Designing a minibinder against a twin-arginine translocation pathway signal

The target is a protein annotated as a twin-arginine translocation pathway signal, and the sequence here may be one domain of it.

Target sequence: MTDRLTRRGALAAAVTLTLLPLTLRAQPAPLPDKPFAEHRVVLQLSDDDSKKQSLVLSVANNLIKAYDPDRIAIEVVAFGPGIDLLRTENASRTRVESLIAQGVRFDVCVNTLDTIERETGKRPAIIPSATPVQVGVGQILSLTENGYTLVRP

The site is mostly helical and has two parts. Near the N-terminus, a hydrophobic stretch is flanked by arginines. Farther along the chain lies a more polar surface. The binder has 88 residues and three helices.

Starting binder: MVEQLTQSTIRMIEIFDNDPNDPNQEEIRQQLIANVRRTIRYIEEEIRRLRREIRRSSGRRRRQLRRDIRILEILIILLRLLLIDIQQ

Computed backbone of the complex, before any changes:
């Protein structure tokens, strides 16, 4: 365990250092997020059922496996009870973080957070890697108007 | 894309190593393996592209392309070692 973590840490550090000259070079103007995406999917998450949470995550993972990562844009929009997946204490947090690291975007509805705070006196703690969107359903509308296919797992 | 995928690999390693007893650990491991394999494939294609470009280049541009290829070749070796370590 310890020897493997030390070796993997050293390899990861070496990868980072090797990559540095490529990232420090002058770059052209930034391109839009996934400009060559041939597929655009928005996944709706509006309940806190653990089987639904697992299904949403499995669907996102299957889409990554089925398509080249730069050819598919995957966005999960969580609102209402659906924000439960993005709480810092959620048992699936590492699954969410792994998908975000692979380019899946997870949106959290700010209006939902505000409502919960108003009703309970306490604002839900949300993972920092989630993207706040003011109106969850509004984000879905915007995405579908921009060519995203809505899937409700 | 090589840069993005490699950075994703580093972040996924951090997630994987942060809590070895996470109940999701095997799923995270399989996702990491898939991502590393994908990254290697993209680097191999990028090296082929740069080798074609070298044939049409000279001077400072050719030297820069050669440096880029050396960096990518080192990166592949490191990623392959990383893949072996992850699969154990």
């Amino acid at each position: 365990m310890t020897d493997r973590l030390t070796r993997r840490g050293a390899l990861a550090a070496a990868v980072t250092l090797t990559l540095l000259p490529l990232t420090l070079r002058a770059q052209p103007a930034p391109l839009p997020d996934k400009p060559f995406a041939e597929h655009r999917v928005v996944l709706q998450l509006s309940d806190d059922d653990s089987k639904k949470q697992s299904l949403v995550l499995s669907v996102a993972n299957n889409l990554i496996k089925a398509y080249d990562p730069d050819r598919i844009a995957i966005e999960v929009v969580a609102f209402g009870p659906g924000i439960d997946l993005l709480r810092t204490e959620n048992a699936s947090r590492t699954r969410v973080e792994s998908l975000i690291a692979q380019g899946v975007r997870f949106d959290v509805c700010v209006n939902t957070l505000d409502t919960i705070e108003r009703e309970t006196g306490k604002r839900p703690a949300i993972i920092p890697s989630a993207t706040p969107v003011q109106v969850g359903v509004g984000q879905i509308l915007s995405l579908t108007e921009n060519g995203y296919t809505l899937v409700r797992p | 894309m090589v840069e993005q995928l490699t950075q994703s690999t580093i972040r996924m390693i951090e997630i994987f190593d942060n809590d070895p007893n996470d109940p999701n650990q095997e799923e995270i491991r399989q996702q990491l393996i898939a991502n590393v394999r994908r990254t290697i494939r993209y680097i191999e294609e990028e090296i082929r592209r740069l080798r074609r470009e070298i044939r049409r280049s000279s001077g400072r541009r050719r030297r820069q392309l050669r440096r880029d290829i050396r960096i990518l070749e080192i990166l592949i070796i490191l990623l392959r070692l990383l893949l072996i370590d992850i699969q154990q």

Nothing here is measured in a lab: every structure is computed, and each effect is called from a model's assessment of the interface. Each variant is compared with the parent, the best design so far, and all changes are in the binder.

1. The first variant is D22->L. Binder D22 sits in the loop after helix 1, resting against target T94 and hydrogen-bonding to it. The binder bearing this change is predicted to underperform the parent by a wide margin, and the model cannot place it reliably. Leucine is similar in size to aspartate but has no side-chain hydrogen-bonding groups, so the loop probably depends on that polar link.

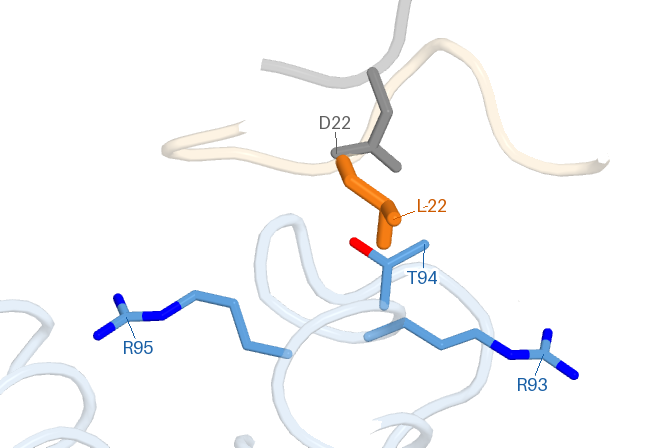
D22->L laid onto the parent's pose near target R93, T94 and R95, with the old side chain gray, the new one orange and target residues blue. Dashes in these pictures mark polar contacts in a single prediction; the text counts only contacts that most of the models share.

2. Next is R11->E/L79->F/Q88->W. Binder R11, in helix 1, forms a salt bridge with target E97 and lies against A101. Binder L79 in helix 3 only grazes target V15, as the terminal Q88 does target R4 and R7. Binding drops sharply, per the model, leaving no trustworthy pose. Putting a negative charge opposite target E97 is a plausible cause, though the new aromatics could also contribute.

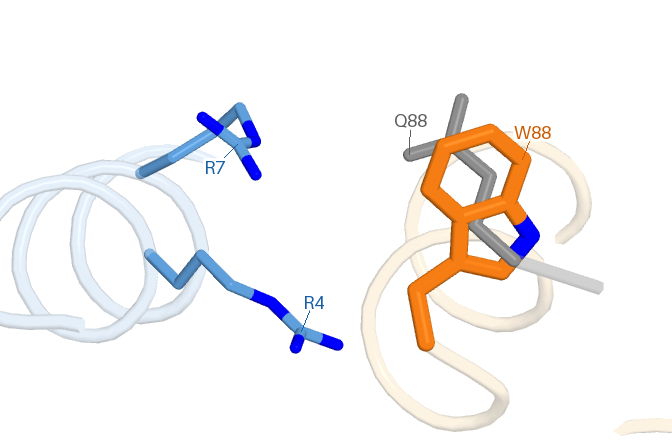
Q88->W beside target R4 and R7.

3. Q31->S shortens a helix 2 side chain that touches target N61 and hydrogen-bonds to S98 and Q102. The model expects binding to hold, so the parent stays. The serine hydrogen-bonds to target N61 instead, while binder I28 loses contact with target R95. A small polar residue can apparently compensate by finding another partner.

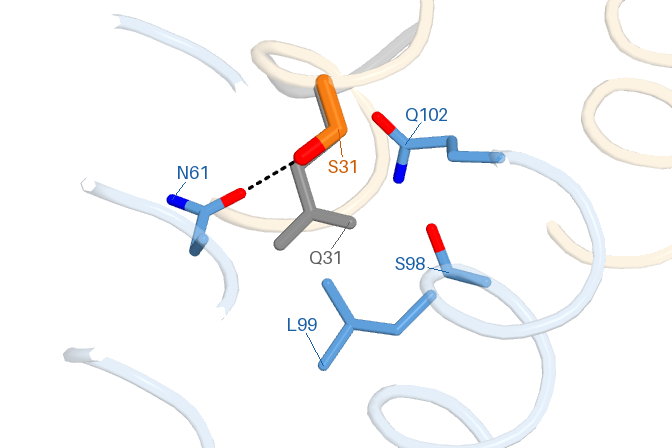
Q31->S among target N61, S98, L99 and Q102.

4. L82->A trims a helix 3 leucine that lies against target R8 and L11. With this change, the binder's predicted hold loosens greatly, and no dependable complex emerges. A methyl group probably cannot cover the target's leucine and the aliphatic stem of its arginine.

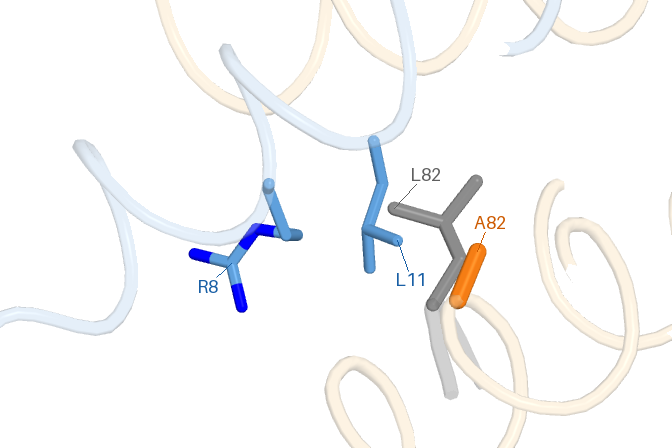
L82->A next to target R8 and L11.

5. In M1->H/I28->T/I74->H, the old residues touch target D70 (from the N-terminus), T94 and R95 (from helix 2), and T18 (from helix 3), respectively. According to the structural model, the combination strongly decreases binding, and its placement is uncertain. All three changes make a nonpolar contact more polar, which may weaken packing, but their effects cannot be separated.

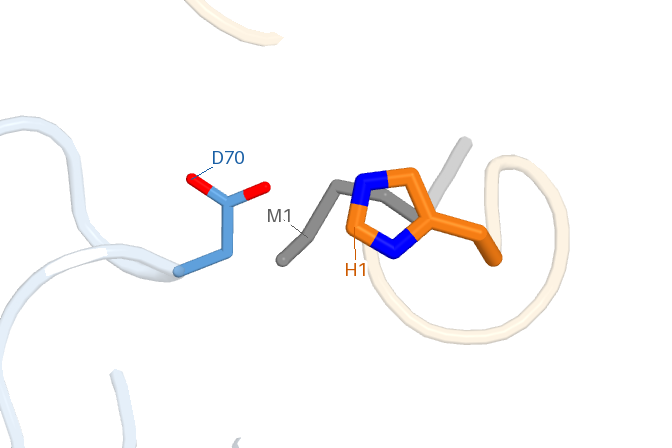
M1->H laid onto the parent's pose near target D70.

6. D17->E/P20->Y/Y42->H alters three regions. Binder D17, in helix 1, touches target L5 and forms a salt bridge with R8. Binder P20, in the loop, has no steady partner, and Y42 in helix 2 leans on target D68 and hydrogen-bonds to both it and D70. This variant is predicted to underperform the parent. Binder E17 keeps the old contacts and also lies along target R8, Y20 finds no lasting partner, and H42 keeps only the hydrogen bond to target D68. Other contacts shift too, including binder F16 leaving target R8, so no single cause stands out.

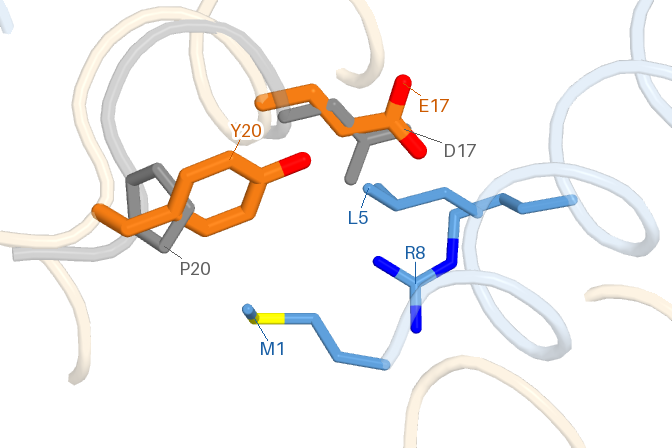
D17->E and P20->Y with target M1, L5 and R8.

7. I13->L/D68->E/L78->I makes three conservative swaps. Binder I13, in helix 1, meets target R8. In helix 3, binder D68 pairs with target R25, and L78 covers target A14 and V15. Binding rises, per the model, and this becomes the parent. Binder L13 still meets target R8, E68 only brushes target R25, and I78 now reaches target L11 as well. A closer fit to the hydrophobic stretch may explain the gain, though no change is tested alone.

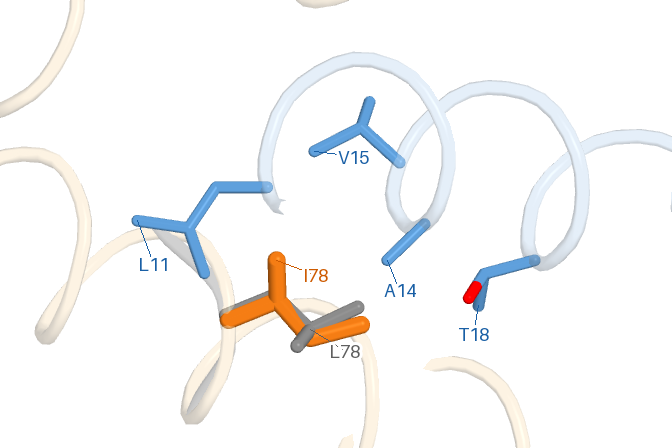
L78->I against target L11, A14, V15 and T18.

8. I10->V/L13->I/E27->A changes helix 1 residues that touch target V15 and R8, respectively, and a helix 2 glutamate that lies along target R95 in a salt bridge. The model expects binding to fall steeply and settles on no reliable pose. Isoleucine at 13 was compatible with the starting complex, so suspicion falls more on the lost salt bridge or the smaller residue at 10.

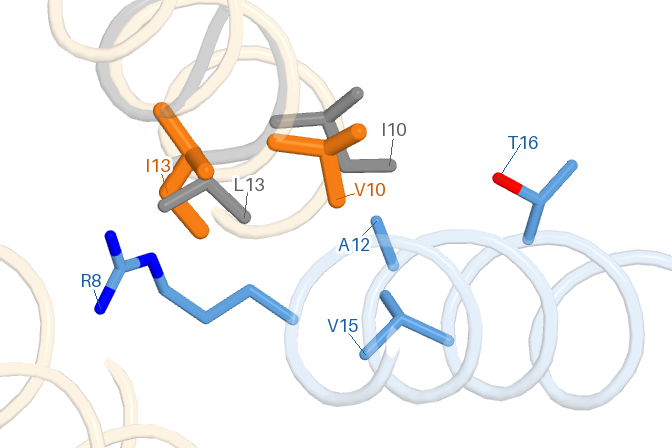
I10->V and L13->I laid onto the parent's pose near target R8, A12, V15 and T16.

9. In M12->T/D17->E/Q31->I, binder M12 of helix 1 starts against target Q102, D17 against target L5 and R8, and Q31 among target N61, S98 and Q102. The predicted hold loosens greatly, with no credible docking. Glutamate at 17 still allowed a pose in variant 6, which points toward the other two changes. Both disturb contacts with target Q102.

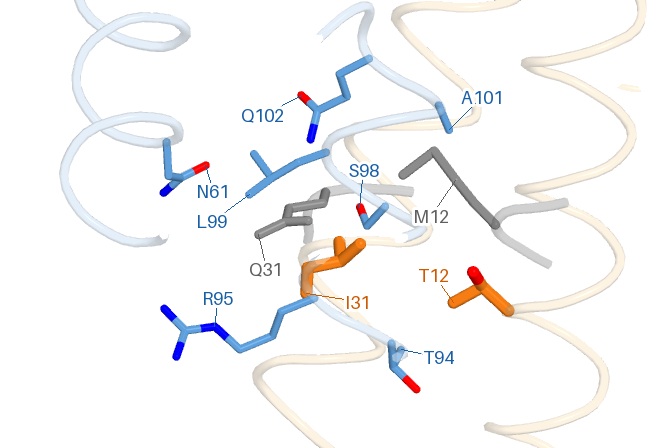
Q31->I and M12->T around target N61, S98, A101 and Q102.

10. Q31->I now comes alone, replacing the glutamine that hydrogen-bonds to target S98 and Q102. According to the model, it decreases binding drastically, and the complex is again unresolved. This change could therefore account for variant 9 by itself. Since serine is tolerated, the likely problem is a branched, nonpolar side chain among groups that need hydrogen-bond partners.

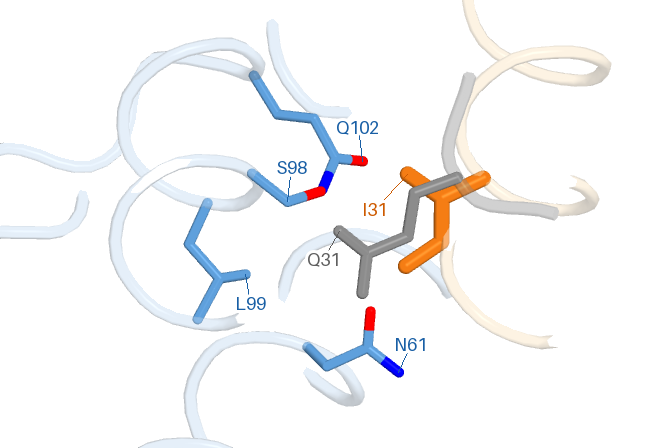
Q31->I facing target N61, S98, L99 and Q102.

11. D22->P/E68->D/L82->M replaces the loop aspartate bonded to target T94, the glutamate near target R25, and the leucine on target R8 and L11. The variant is predicted to fall far short of the parent and has no convincing pose. Proline, like leucine before it, removes the hydrogen bond at 22, although flexible methionine may also fit poorly at 82.

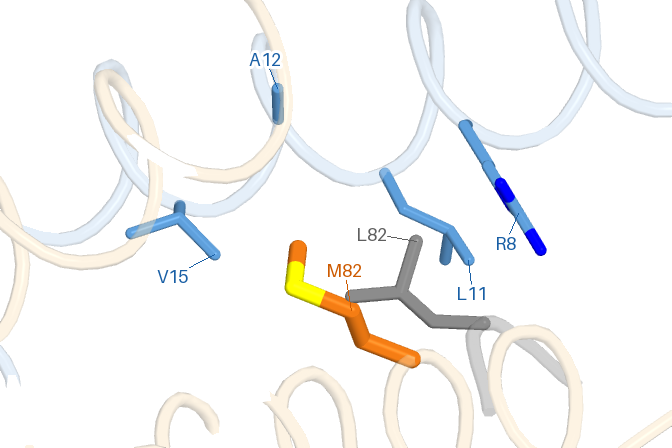
L82->M near target R8, L11, A12 and V15.

12. D19->N removes the charge from a loop residue that has no steady target contact. Binding rises, per the model, and the variant becomes the parent. Binder N19 now rests on target T94, while F16 loses contact with target R8. A neutral amide may settle more easily than a carboxylate beside binder D22 and near target E97.

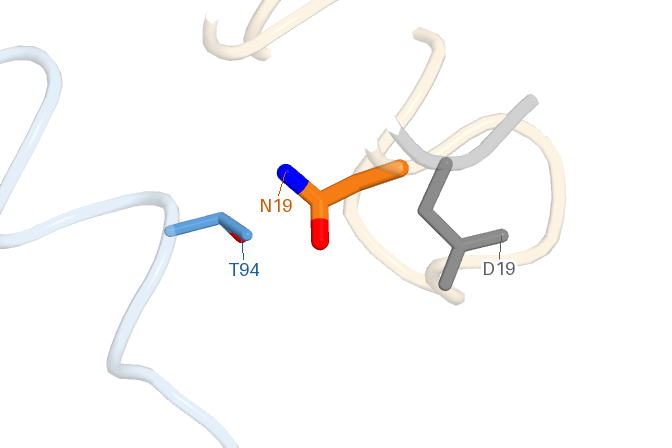
D19->N beside target T94.

13. M12->T/N19->F/Q31->I replaces the methionine on target Q102, the asparagine on target T94 and the glutamine among target N61, S98 and Q102. The model expects binding to fall heavily and cannot position the binder with confidence. Isoleucine at 31 is already damaging alone, so we learn little about the other two changes.

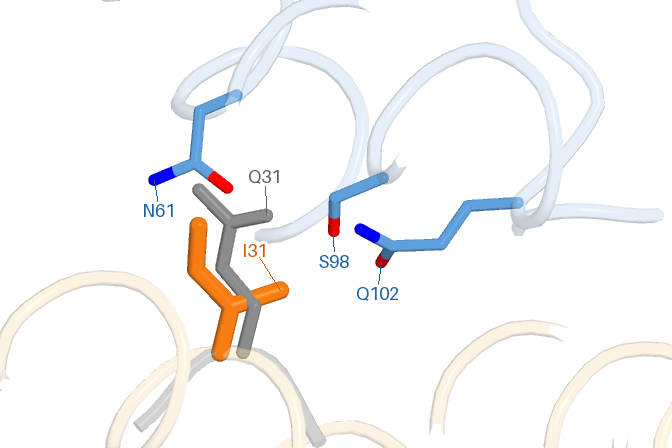
Q31->I with target N61, S98 and Q102.

14. M1->N/Q31->R/L82->Q removes the methionine on target D70, the glutamine bonded to target S98 and Q102, and the leucine on target R8 and L11. The predicted hold loosens severely, and no firm pose remains. Glutamine at 82 may spoil the nonpolar packing, and arginine at 31 may be too large or be repelled by target R95. Neither explanation is isolated.

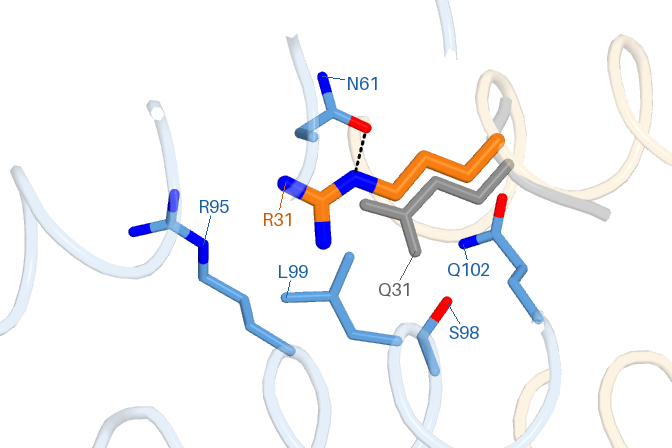
Q31->R among target N61, R95, S98 and Q102.

15. L5->M/S8->T/L13->Q lies wholly in helix 1. Binder L5 skims target P69, S8 hydrogen-bonds to the backbone of target A101, and L13 touches target R8. According to the model, binding is essentially unaffected, so the parent stays. Binder M5 has no steady partner, T8 keeps the hydrogen bond and adds contact with target Q102, and Q13 still touches target R8. Elsewhere, helix 3 gains contacts with target L19 and L22, while binder Y42 loses its hydrogen bonds and I10 leaves target V15. Gains and losses may cancel.

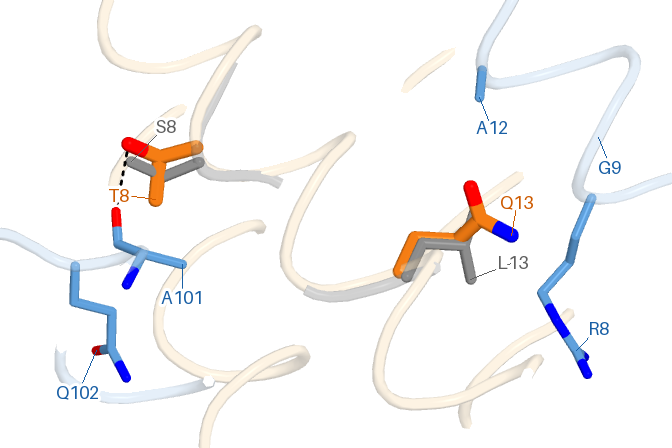
S8->T and L13->Q near target R8, A12, A101 and Q102.

16. E3->I/L5->K/T6->I alters the start of helix 1, where binder E3 touches target T23, L5 lightly meets target P69, and T6 lies on target V15 and L19. This binder is predicted to outperform the parent and replaces it. The isoleucines keep the same partners, and binder K5 forms a salt bridge with target D70. Binder M1 leaves that aspartate, and Y42 loses its hydrogen bonds to target D68 and D70. The charge pair and the more hydrophobic surface could each be responsible.

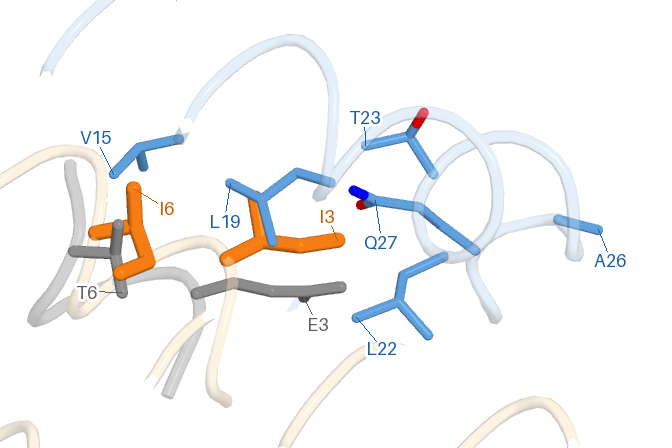
E3->I and T6->I along target V15, L19, L22 and T23.

17. I71->R replaces a helix 3 residue nestled against target T18, P21 and L22. Binding holds steady, per the model, and the parent is retained. The arginine keeps only the contact with target P21 and brings its charge close to target R25. Binder I74 and L75 also leave target T18, while F16 replaces some packing by D17 on target R8. These contacts do not explain why the change costs so little.

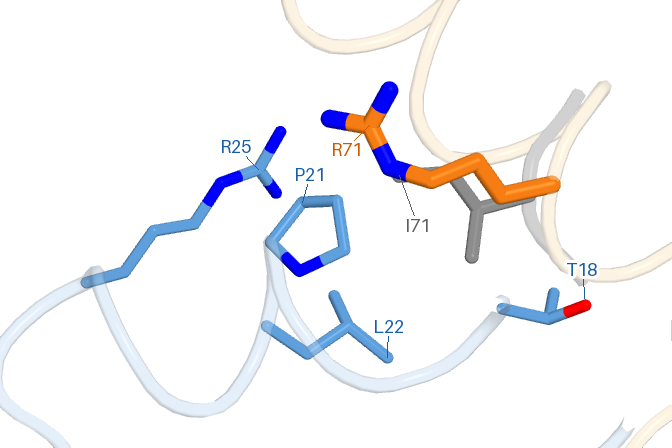
I71->R near target T18, P21, L22 and R25.

The best design is variant 16, which carries E3->I/L5->K/T6->I/I13->L/D19->N/D68->E/L78->I. It has a confidently modelled interface and is predicted to bind far better than the starting binder.

Final binder: MVIQKIQSTIRMLEIFDNNPNDPNQEEIRQQLIANVRRTIRYIEEEIRRLRREIRRSSGRRRRQLRREIRILEILIIILRLLLIDIQQ

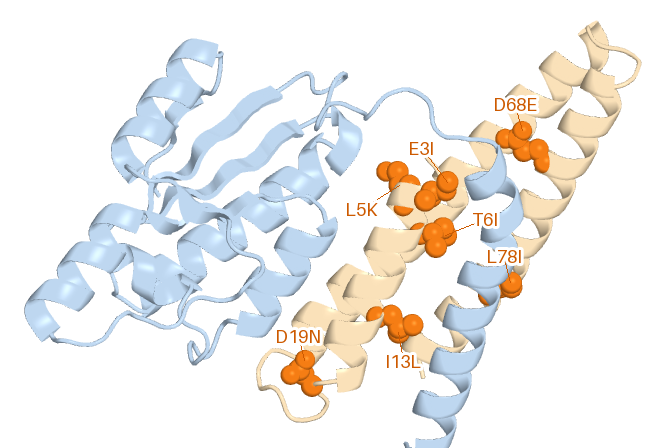
The final complex, with the target pale blue, the binder pale orange and side chains that differ from the start shown as orange spheres.

Along the target's hydrophobic stretch from L11 to T23, the predictions favor aliphatic side chains, supplied by binder I3, I6, I74, L75, I78, L81 and L82. The evidence is clearest for leucine at 82, while position 71 tolerates arginine. On the polar surface they favor aspartate at binder 22 and asparagine at 19, both against target T94, and a hydrogen-bonding residue such as glutamine or serine at 31.

The favored design also matches the target's charges. Binder D17 pairs with target R8, D85 with R7 and R8, E27 with R95, E68 with R25, R11 with E97, and K5 with D70, although none of these pairs is tested alone. The predictions argue most directly against shrinking binder 82 to alanine, placing leucine at 22 or placing isoleucine at 31. Less certainly, they disfavor reversing the charge at 11 or removing it at 27.